# Reading the interface between a nanobody and a YgjP-like protein

The surface we followed was one face of a helix, together with the loop and short strand beyond it, on a bacterial YgjP-like metallopeptidase domain-containing protein. Its partner was a nanobody.

The target sequence: MSKWKDKYEFKKEVVKYADKLDVTFKRISVRPMSRKWASCSTDGNLNFNDELIEMDKKLGRYVIVHELLHFHYPNHGKLWKSLMRAYLGDYEKLEKQLKSISCR

The starting nanobody: EVQLQASGGGLVQPGGSLRLSCAASGIIVSLFTLSWYRQAPGKQREVVATIGRKGIKIYQDSVEGRFTISRDMAKNTVYLQMNSLKPEDTAVYFCNALDTRFTDPEYWGQGTQVTVSS

Modelled complex:
Amino acid sequence: MSKWKDKYEFKKEVVKYADKLDVTFKRISVRPMSRKWASCSTDGNLNFNDELIEMDKKLGRYVIVHELLHFHYPNHGKLWKSLMRAYLGDYEKLEKQLKSISCR
Amino acid sequence: EVQLQASGGGLVQPGGSLRLSCAASGIIVSLFTLSWYRQAPGKQREVVATIGRKGIKIYQDSVEGRFTISRDMAKNTVYLQMNSLKPEDTAVYFCNALDTRFTDPEYWGQGTQVTVSS
Repeated sequence: MSKWKDKYEFKKEVVKYADKLDVTFKRISVRPMSRKWASCSTDGNLNFNDELIEMDKKLGRYVIVHELLHFHYPNHGKLWKSLMRAYLGDYEKLEKQLKSISCR
Repeated sequence: EVQLQASGGGLVQPGGSLRLSCAASGIIVSLFTLSWYRQAPGKQREVVATIGRKGIKIYQDSVEGRFTISRDMAKNTVYLQMNSLKPEDTAVYFCNALDTRFTDPEYWGQGTQVTVSS
């Protein structure tokens, strides 16, 4: 099981995927959140739940790619699914794992 | 040949400011993810600031609000503005370039010494 070293490593992974997916936004935060794994404000502030730092990296990557792809594809359509699979492989397994974990 | 040369270090009192520069050749800085790292004596190298290809900036918690990463496309240079310097900021500072378009090749520069002491 691979774990994140710290919040910075997580944020750098977000920047890495943002660069690969041609996505931009104003700021990244990793902070306590209720009932969500991630969100993006209308001001372009991207937030991730700090509980993700203590999980397997694959789960964090799922949330990262999921949120970033919505900048281009607002729905879970065919192209969104194809890109999720290209970057994450069996992302549906990761989705099920995350749903089984209660966020605060 | 890729070359990254960090400069602008020096000796400064606590609370002071320095601006580090990293001049790049062999790459175009706007096409790379750029980072500043530092290494204090006896410690592991740690990242302090990163700027993505699209301008997204991230900072280590210990420097956020005090350090600013930026870049100048015309001069092909990345900067680290360091304000409100503390003794714990004493380290050799290095710049780093990552090409996320391909197999993520990484390039390192030579460092510049920053010393913060009274």

Every structure and outcome here came from computation, and none from measurement. Residues are numbered sequentially along each chain, without an antibody numbering scheme.

The target helix displayed Y8, K11, K12, V15, K16, D19 and K20, followed by D22 through F25 in the loop and I28 in the strand. The nanobody's framework met the Y8 end, CDR1 faced the middle, CDR2 stretched from Y8 to the loop, and CDR3 met K16 and K20. Each variant was built on the best design so far, the baseline, and compared with it.

## The CDR loops along the helix

We began in CDR2. Think of T50->K/R53->L as a large downgrade to predicted binding. The binder's T50 had hydrogen-bonded to target Y8, and its R53 to target D19. The variant had no reliable pose, so we could not tell whether the long lysine or the greasy leucine mattered more.

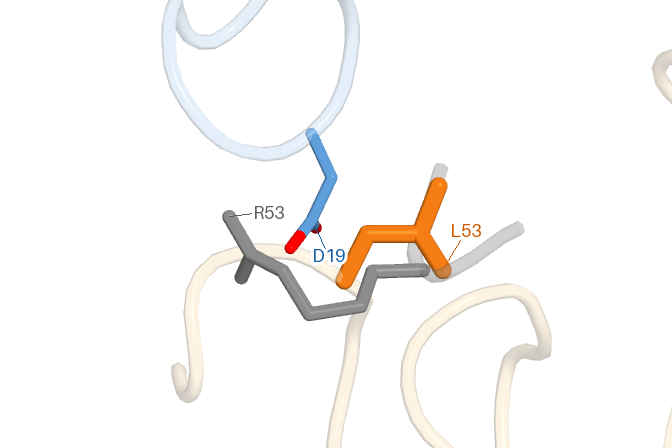
R53->L beside target D19, with the old side chain gray, the new one orange and target residues blue. Throughout, dashed lines are the polar contacts of just the one model drawn; the text goes by what most predictions agree on, which may be fewer bonds.

Swapped into the baseline, I56->V/T100->V/D104->W impaired modelled binding. The shorter V56 kept target F25 and touched V15, but no longer reached I28. V100 packed along the helix, while W104 gave up the aspartate's salt bridges to target K16 and K20 for no steady contact. Removing an acid beside those lysines was a plausible cost.

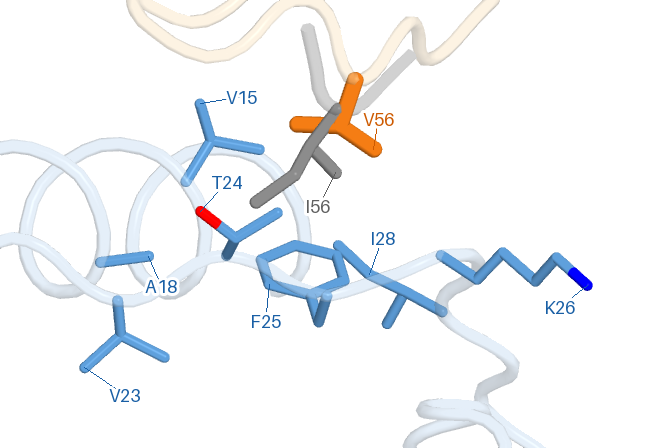
I56->V among target V15, F25 and I28.

Under T33->I/Y59->T, predicted affinity went up. In CDR1, T33 had hydrogen-bonded to target D19; isoleucine instead packed against V15, K16 and D19, while the binder's R53 gained a salt bridge to D19. Position 59 only grazed target Y8 either way. Covering a valine and a lysine's carbon stem with a hydrophobic side chain seemed the likelier explanation, though it was not isolated. Both changes entered the baseline.

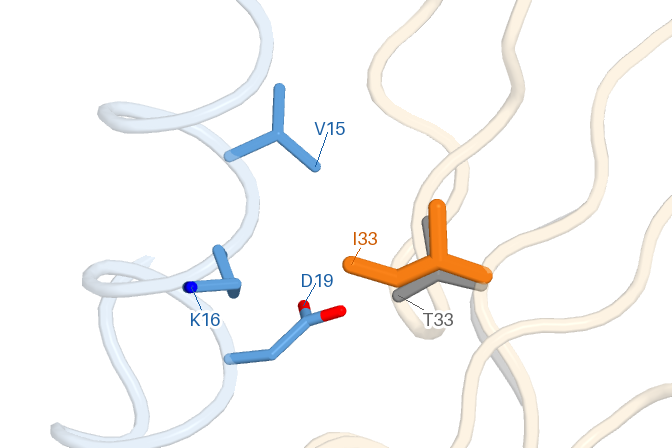
T33->I facing target V15, K16 and D19.

Scoring T50->W/I56->T suggested much poorer binding, and no dependable pose emerged. Tryptophan may have been too bulky for the place where threonine bonded to target Y8, and T56 put a polar group where isoleucine had rested on F25 and I28.

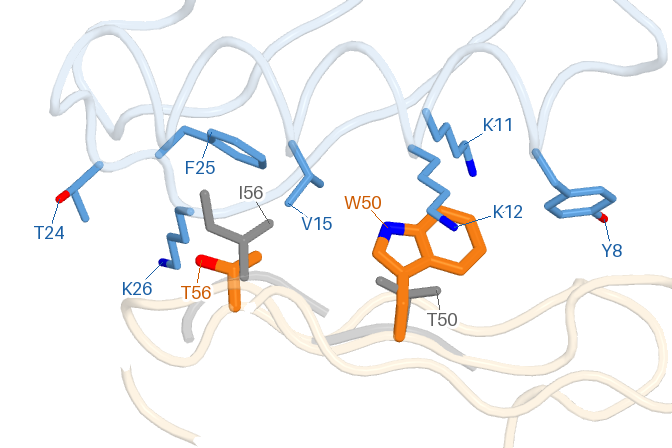
T50->W/I56->T with target Y8, K12, V15 and F25.

Relative to the baseline, T50->V/T100->I/E106->R made the predicted interaction weaker. Valine matched threonine's shape but lacked its hydroxyl, and it touched target K12 instead of bonding to Y8. I100 kept target K20 but lost K16, and R106 found no steady partner. New framework contacts with target K5 and K12 evidently did not compensate.

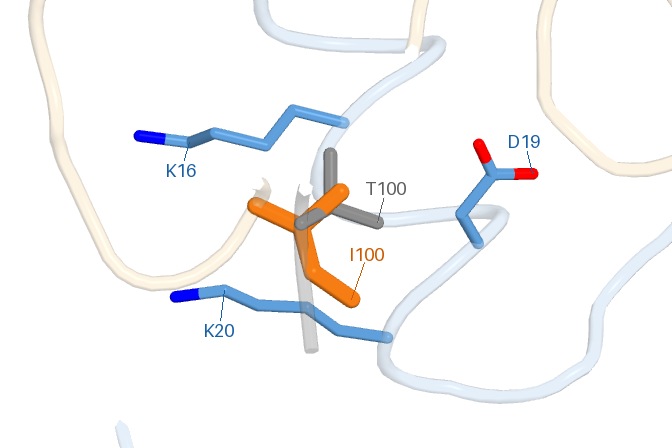
T100->I near target K16, D19 and K20.

The modelled affinity conferred by E106->Y trailed that of the baseline. Both side chains merely brushed target K12, but elsewhere the binder's I33 lost V15 and R53 lost its salt bridge. The glutamate's charge may have suited this lysine-rich helix even without close contact.

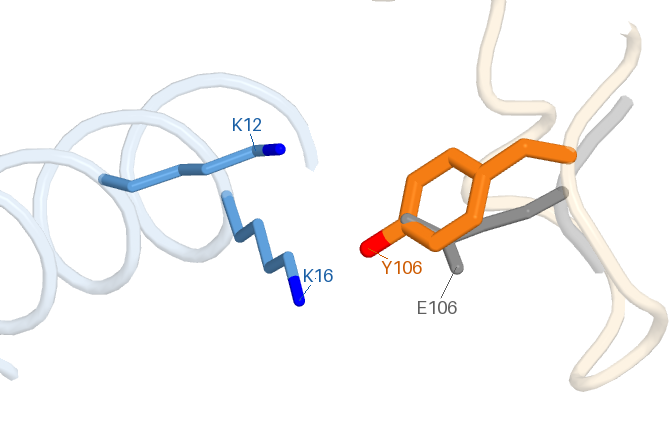
E106->Y near target K12 and K16.

## Around target D19 and the neighboring lysines

Think of G52->E/D104->N as a steep downgrade in the prediction. The binder's G52 had sat just off target V15 and D19, so glutamate could have brought both crowding and charge repulsion. Asparagine removed the charge that paired with target K16 and K20. Without a trustworthy pose, these remained inferences.

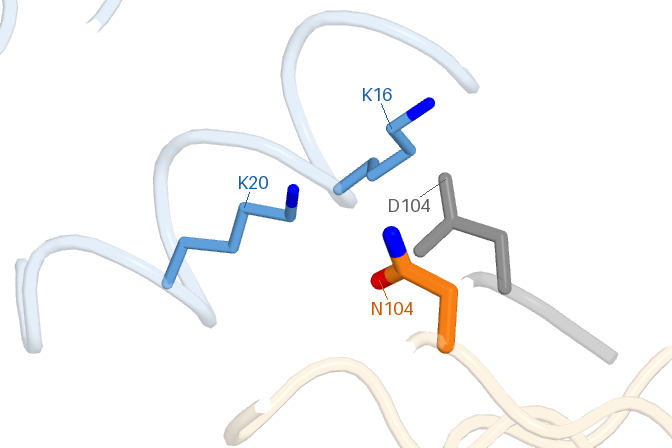
D104->N beside target K16 and K20.

Swapped into the baseline, R53->H/F102->D left predicted binding about the same. Histidine kept the packing and backbone hydrogen bond to target D19 but lost the salt bridge. Position 102 stayed peripheral, and the binder's E106 gained a salt bridge to target K12, perhaps offsetting the loss. The baseline stood.

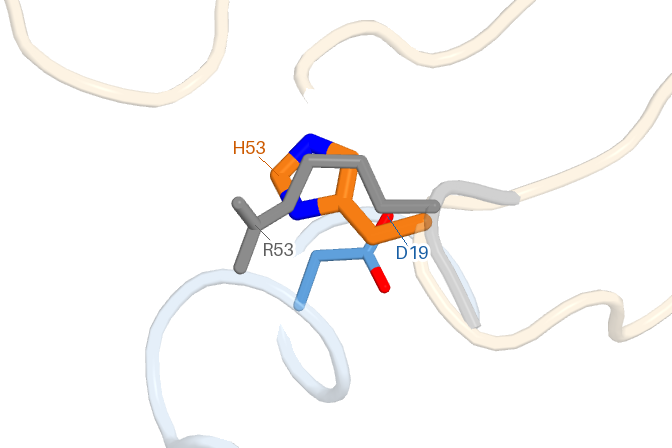
R53->H beside target D19.

Under I33->V/R53->Q, computed affinity held roughly steady. Valine retained only target V15, and glutamine held D19 much as histidine had. Arginine's charge therefore looked dispensable, and a smaller hydrophobe at 33 tolerable. Neither change was carried forward.

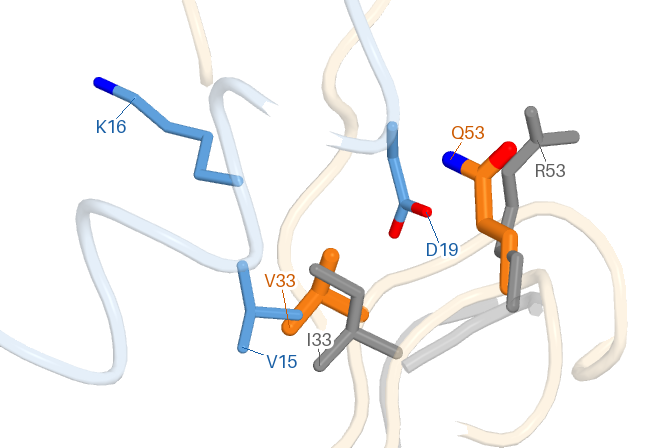
I33->V/R53->Q facing target V15, K16 and D19.

Scoring G52->T suggested far poorer binding. Threonine packed on target V15, which glycine had hardly touched, but the binder's T50 lost its hydrogen bonds to Y8, I33 lost K16, and E46 came near the like-charged target D6. This single change was instructive: the added side chain apparently pushed the partners out of register.

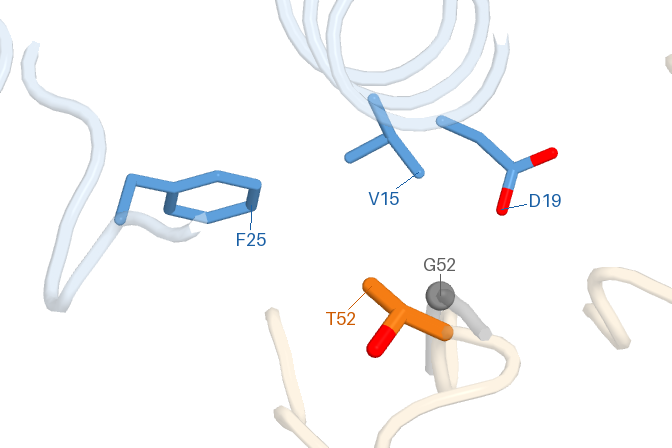
G52->T near target V15, D19 and F25.

Relative to the baseline, R53->Y/L98->M made the modelled interaction weaker. Tyrosine preserved the hydrogen bonds to target D19, and methionine packed on K16 as leucine had. The salt bridge went, but earlier variants had tolerated that. The binder's T100 also lost its backbone bond to target K20, though the contacts gave no clear cause.

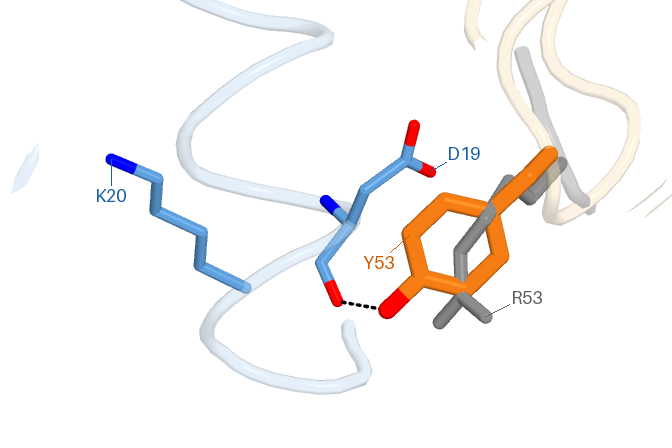
R53->Y beside target D19 and K20.

The predicted affinity conferred by S35->K/L98->H/D104->G fell far short of the baseline's, with no credible pose. The changes put a positive charge near target K12, replaced the leucine resting on K16, and removed the acid serving K16 and K20. Any of them could have mismatched this basic surface.

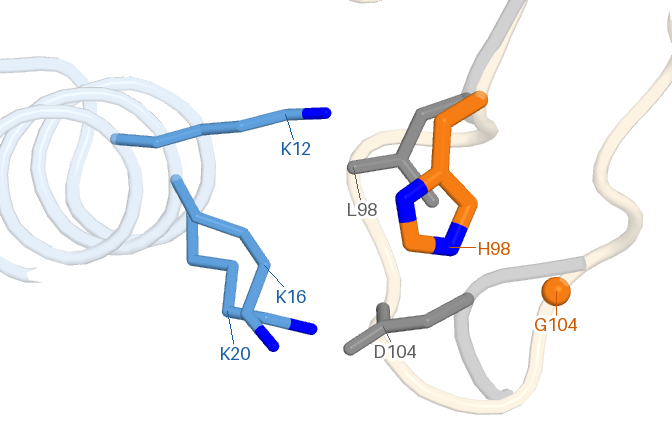
D104->G and L98->H, laid onto the baseline pose, with target K12, K16 and K20.

Think of I33->D/G52->V/D104->T as another large predicted downgrade, again without a settled pose. Aspartate put a charge where isoleucine had covered target V15, close to the acidic D19. Valine filled glycine's narrow gap, and threonine could not form the salt bridges of D104. Their separate costs were unknown.

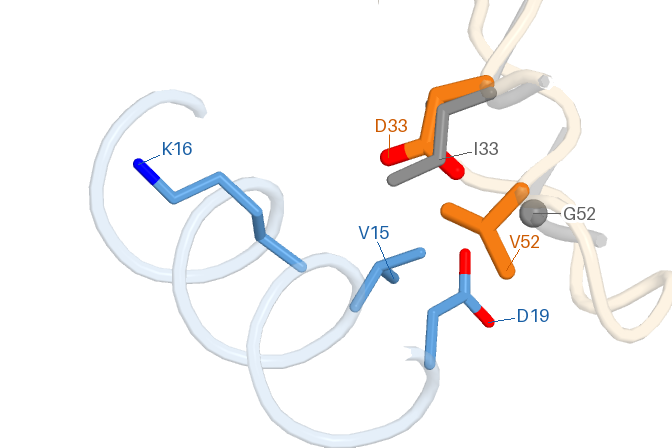
I33->D and G52->V, laid onto the baseline pose, with target V15, K16 and D19.

## The rim of the interface and the target loop

Swapped into the baseline, F102->W/E106->D impaired computed binding. The old residues had only skimmed target K20 and K12, and neither replacement made steady contact. The binder's R53 and T100 lost bonds to target D19 and K20, suggesting an indirect effect through CDR3. Keeping a negative charge at 106 was not enough in this variant.

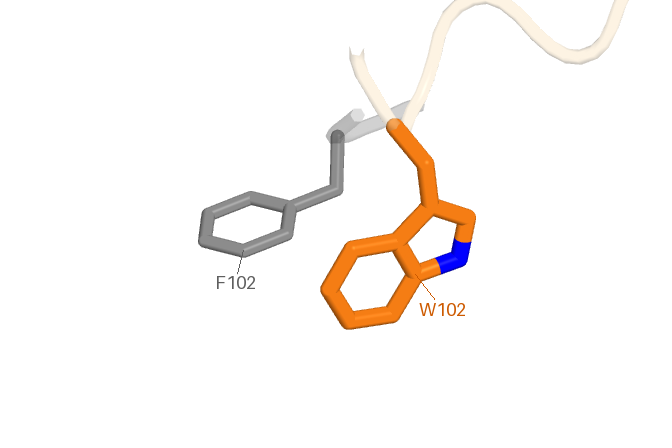
F102->W, with the old binder laid onto the new pose and no target residue close enough to draw.

Under I33->L/G52->A/L98->F, predicted affinity went down sharply. L33 held only target K16, F98 also packed on K16, and A52 pressed on V15. Meanwhile the binder's K54 lost its packing on target D22 and T24. Given the threonine result, even a methyl group at 52 was suspect.

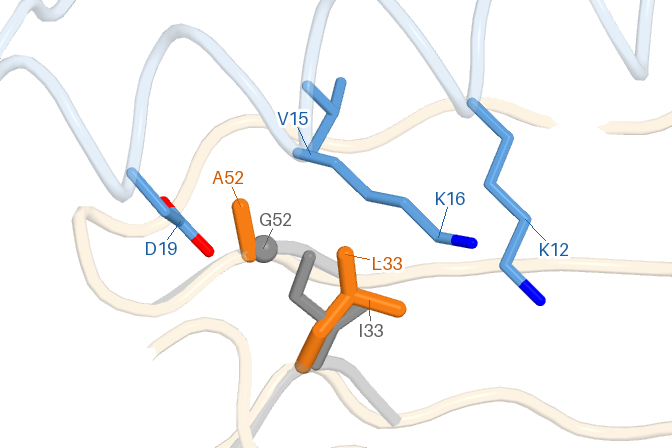
I33->L and G52->A with target K12, V15, K16 and D19.

Scoring K54->L suggested better binding. Lysine had formed a salt bridge with target D22 and packed on D22 and T24. Leucine kept that packing, while the binder's R53 moved its salt bridge from D19 to D22, and I56 gained V15. The target loop apparently welcomed a compact hydrophobe, with the neighboring arginine covering the charge. L54 joined the baseline.

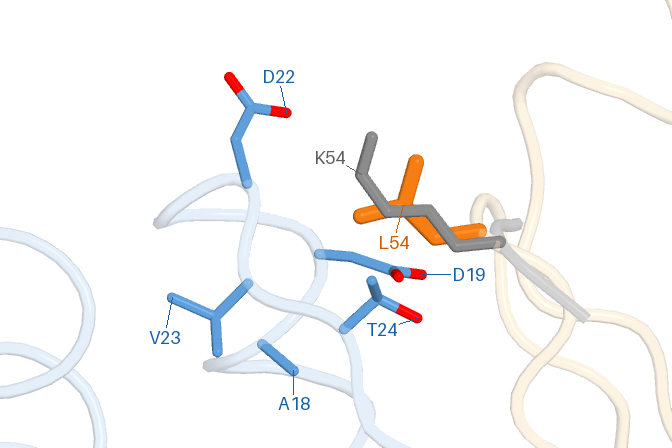
K54->L against target D22, V23 and T24.

Relative to that baseline, I33->L/R101->L/P105->A made the predicted interaction stronger. L33 packed on target V15 and K16 but released D19, which the binder's T100 now packed against and hydrogen-bonded. L101 barely reached the target, position 105 still made no steady contact, and D104 kept only K20. Removing an arginine near a basic helix, or a rigid proline, may have helped CDR3 settle, but no change was isolated. All were kept.

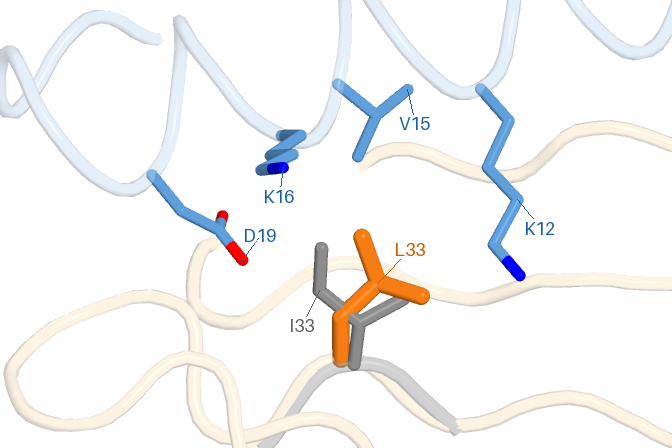
I33->L with target K12, V15, K16 and D19.

## The whole interface

That variant was the best overall, with a confidently modelled interface and far better predicted binding than the start. It carried T33->L, K54->L, Y59->T, R101->L and P105->A.

The final nanobody: EVQLQASGGGLVQPGGSLRLSCAASGIIVSLFLLSWYRQAPGKQREVVATIGRLGIKITQDSVEGRFTISRDMAKNTVYLQMNSLKPEDTAVYFCNALDTLFTDAEYWGQGTQVTVSS

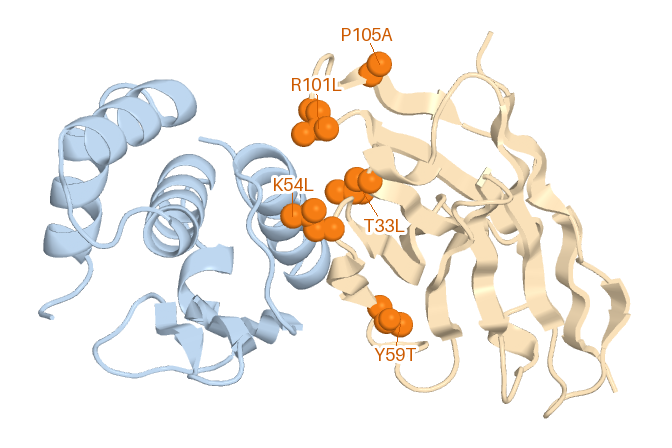
The final complex, with the target pale blue, the binder pale orange and side chains that differ from the start as orange spheres.

So what did this target want? The predictions favored aliphatic side chains on the binder: leucine or isoleucine at 33 over target V15 and K16, leucine at 54 against the loop, I56 on V15 and F25, and I58 along the helix. Polar partners accompanied them, with T50 bonding to target Y8, Y37 to K12, T100 to D19 and K20, and D104 pairing with K20. Binder position 53 held target D19, and tolerated histidine or glutamine while K54 was present; beside L54, its arginine also served D22.

Above all, the predictions favored leaving the binder's G52 as glycine, since every variant with a side chain there fared much worse. They also disfavored tyrosine in place of E106, and every variant that replaced T50 or D104, although those changes always came with others. An extra contact was of little use when the established ones slipped.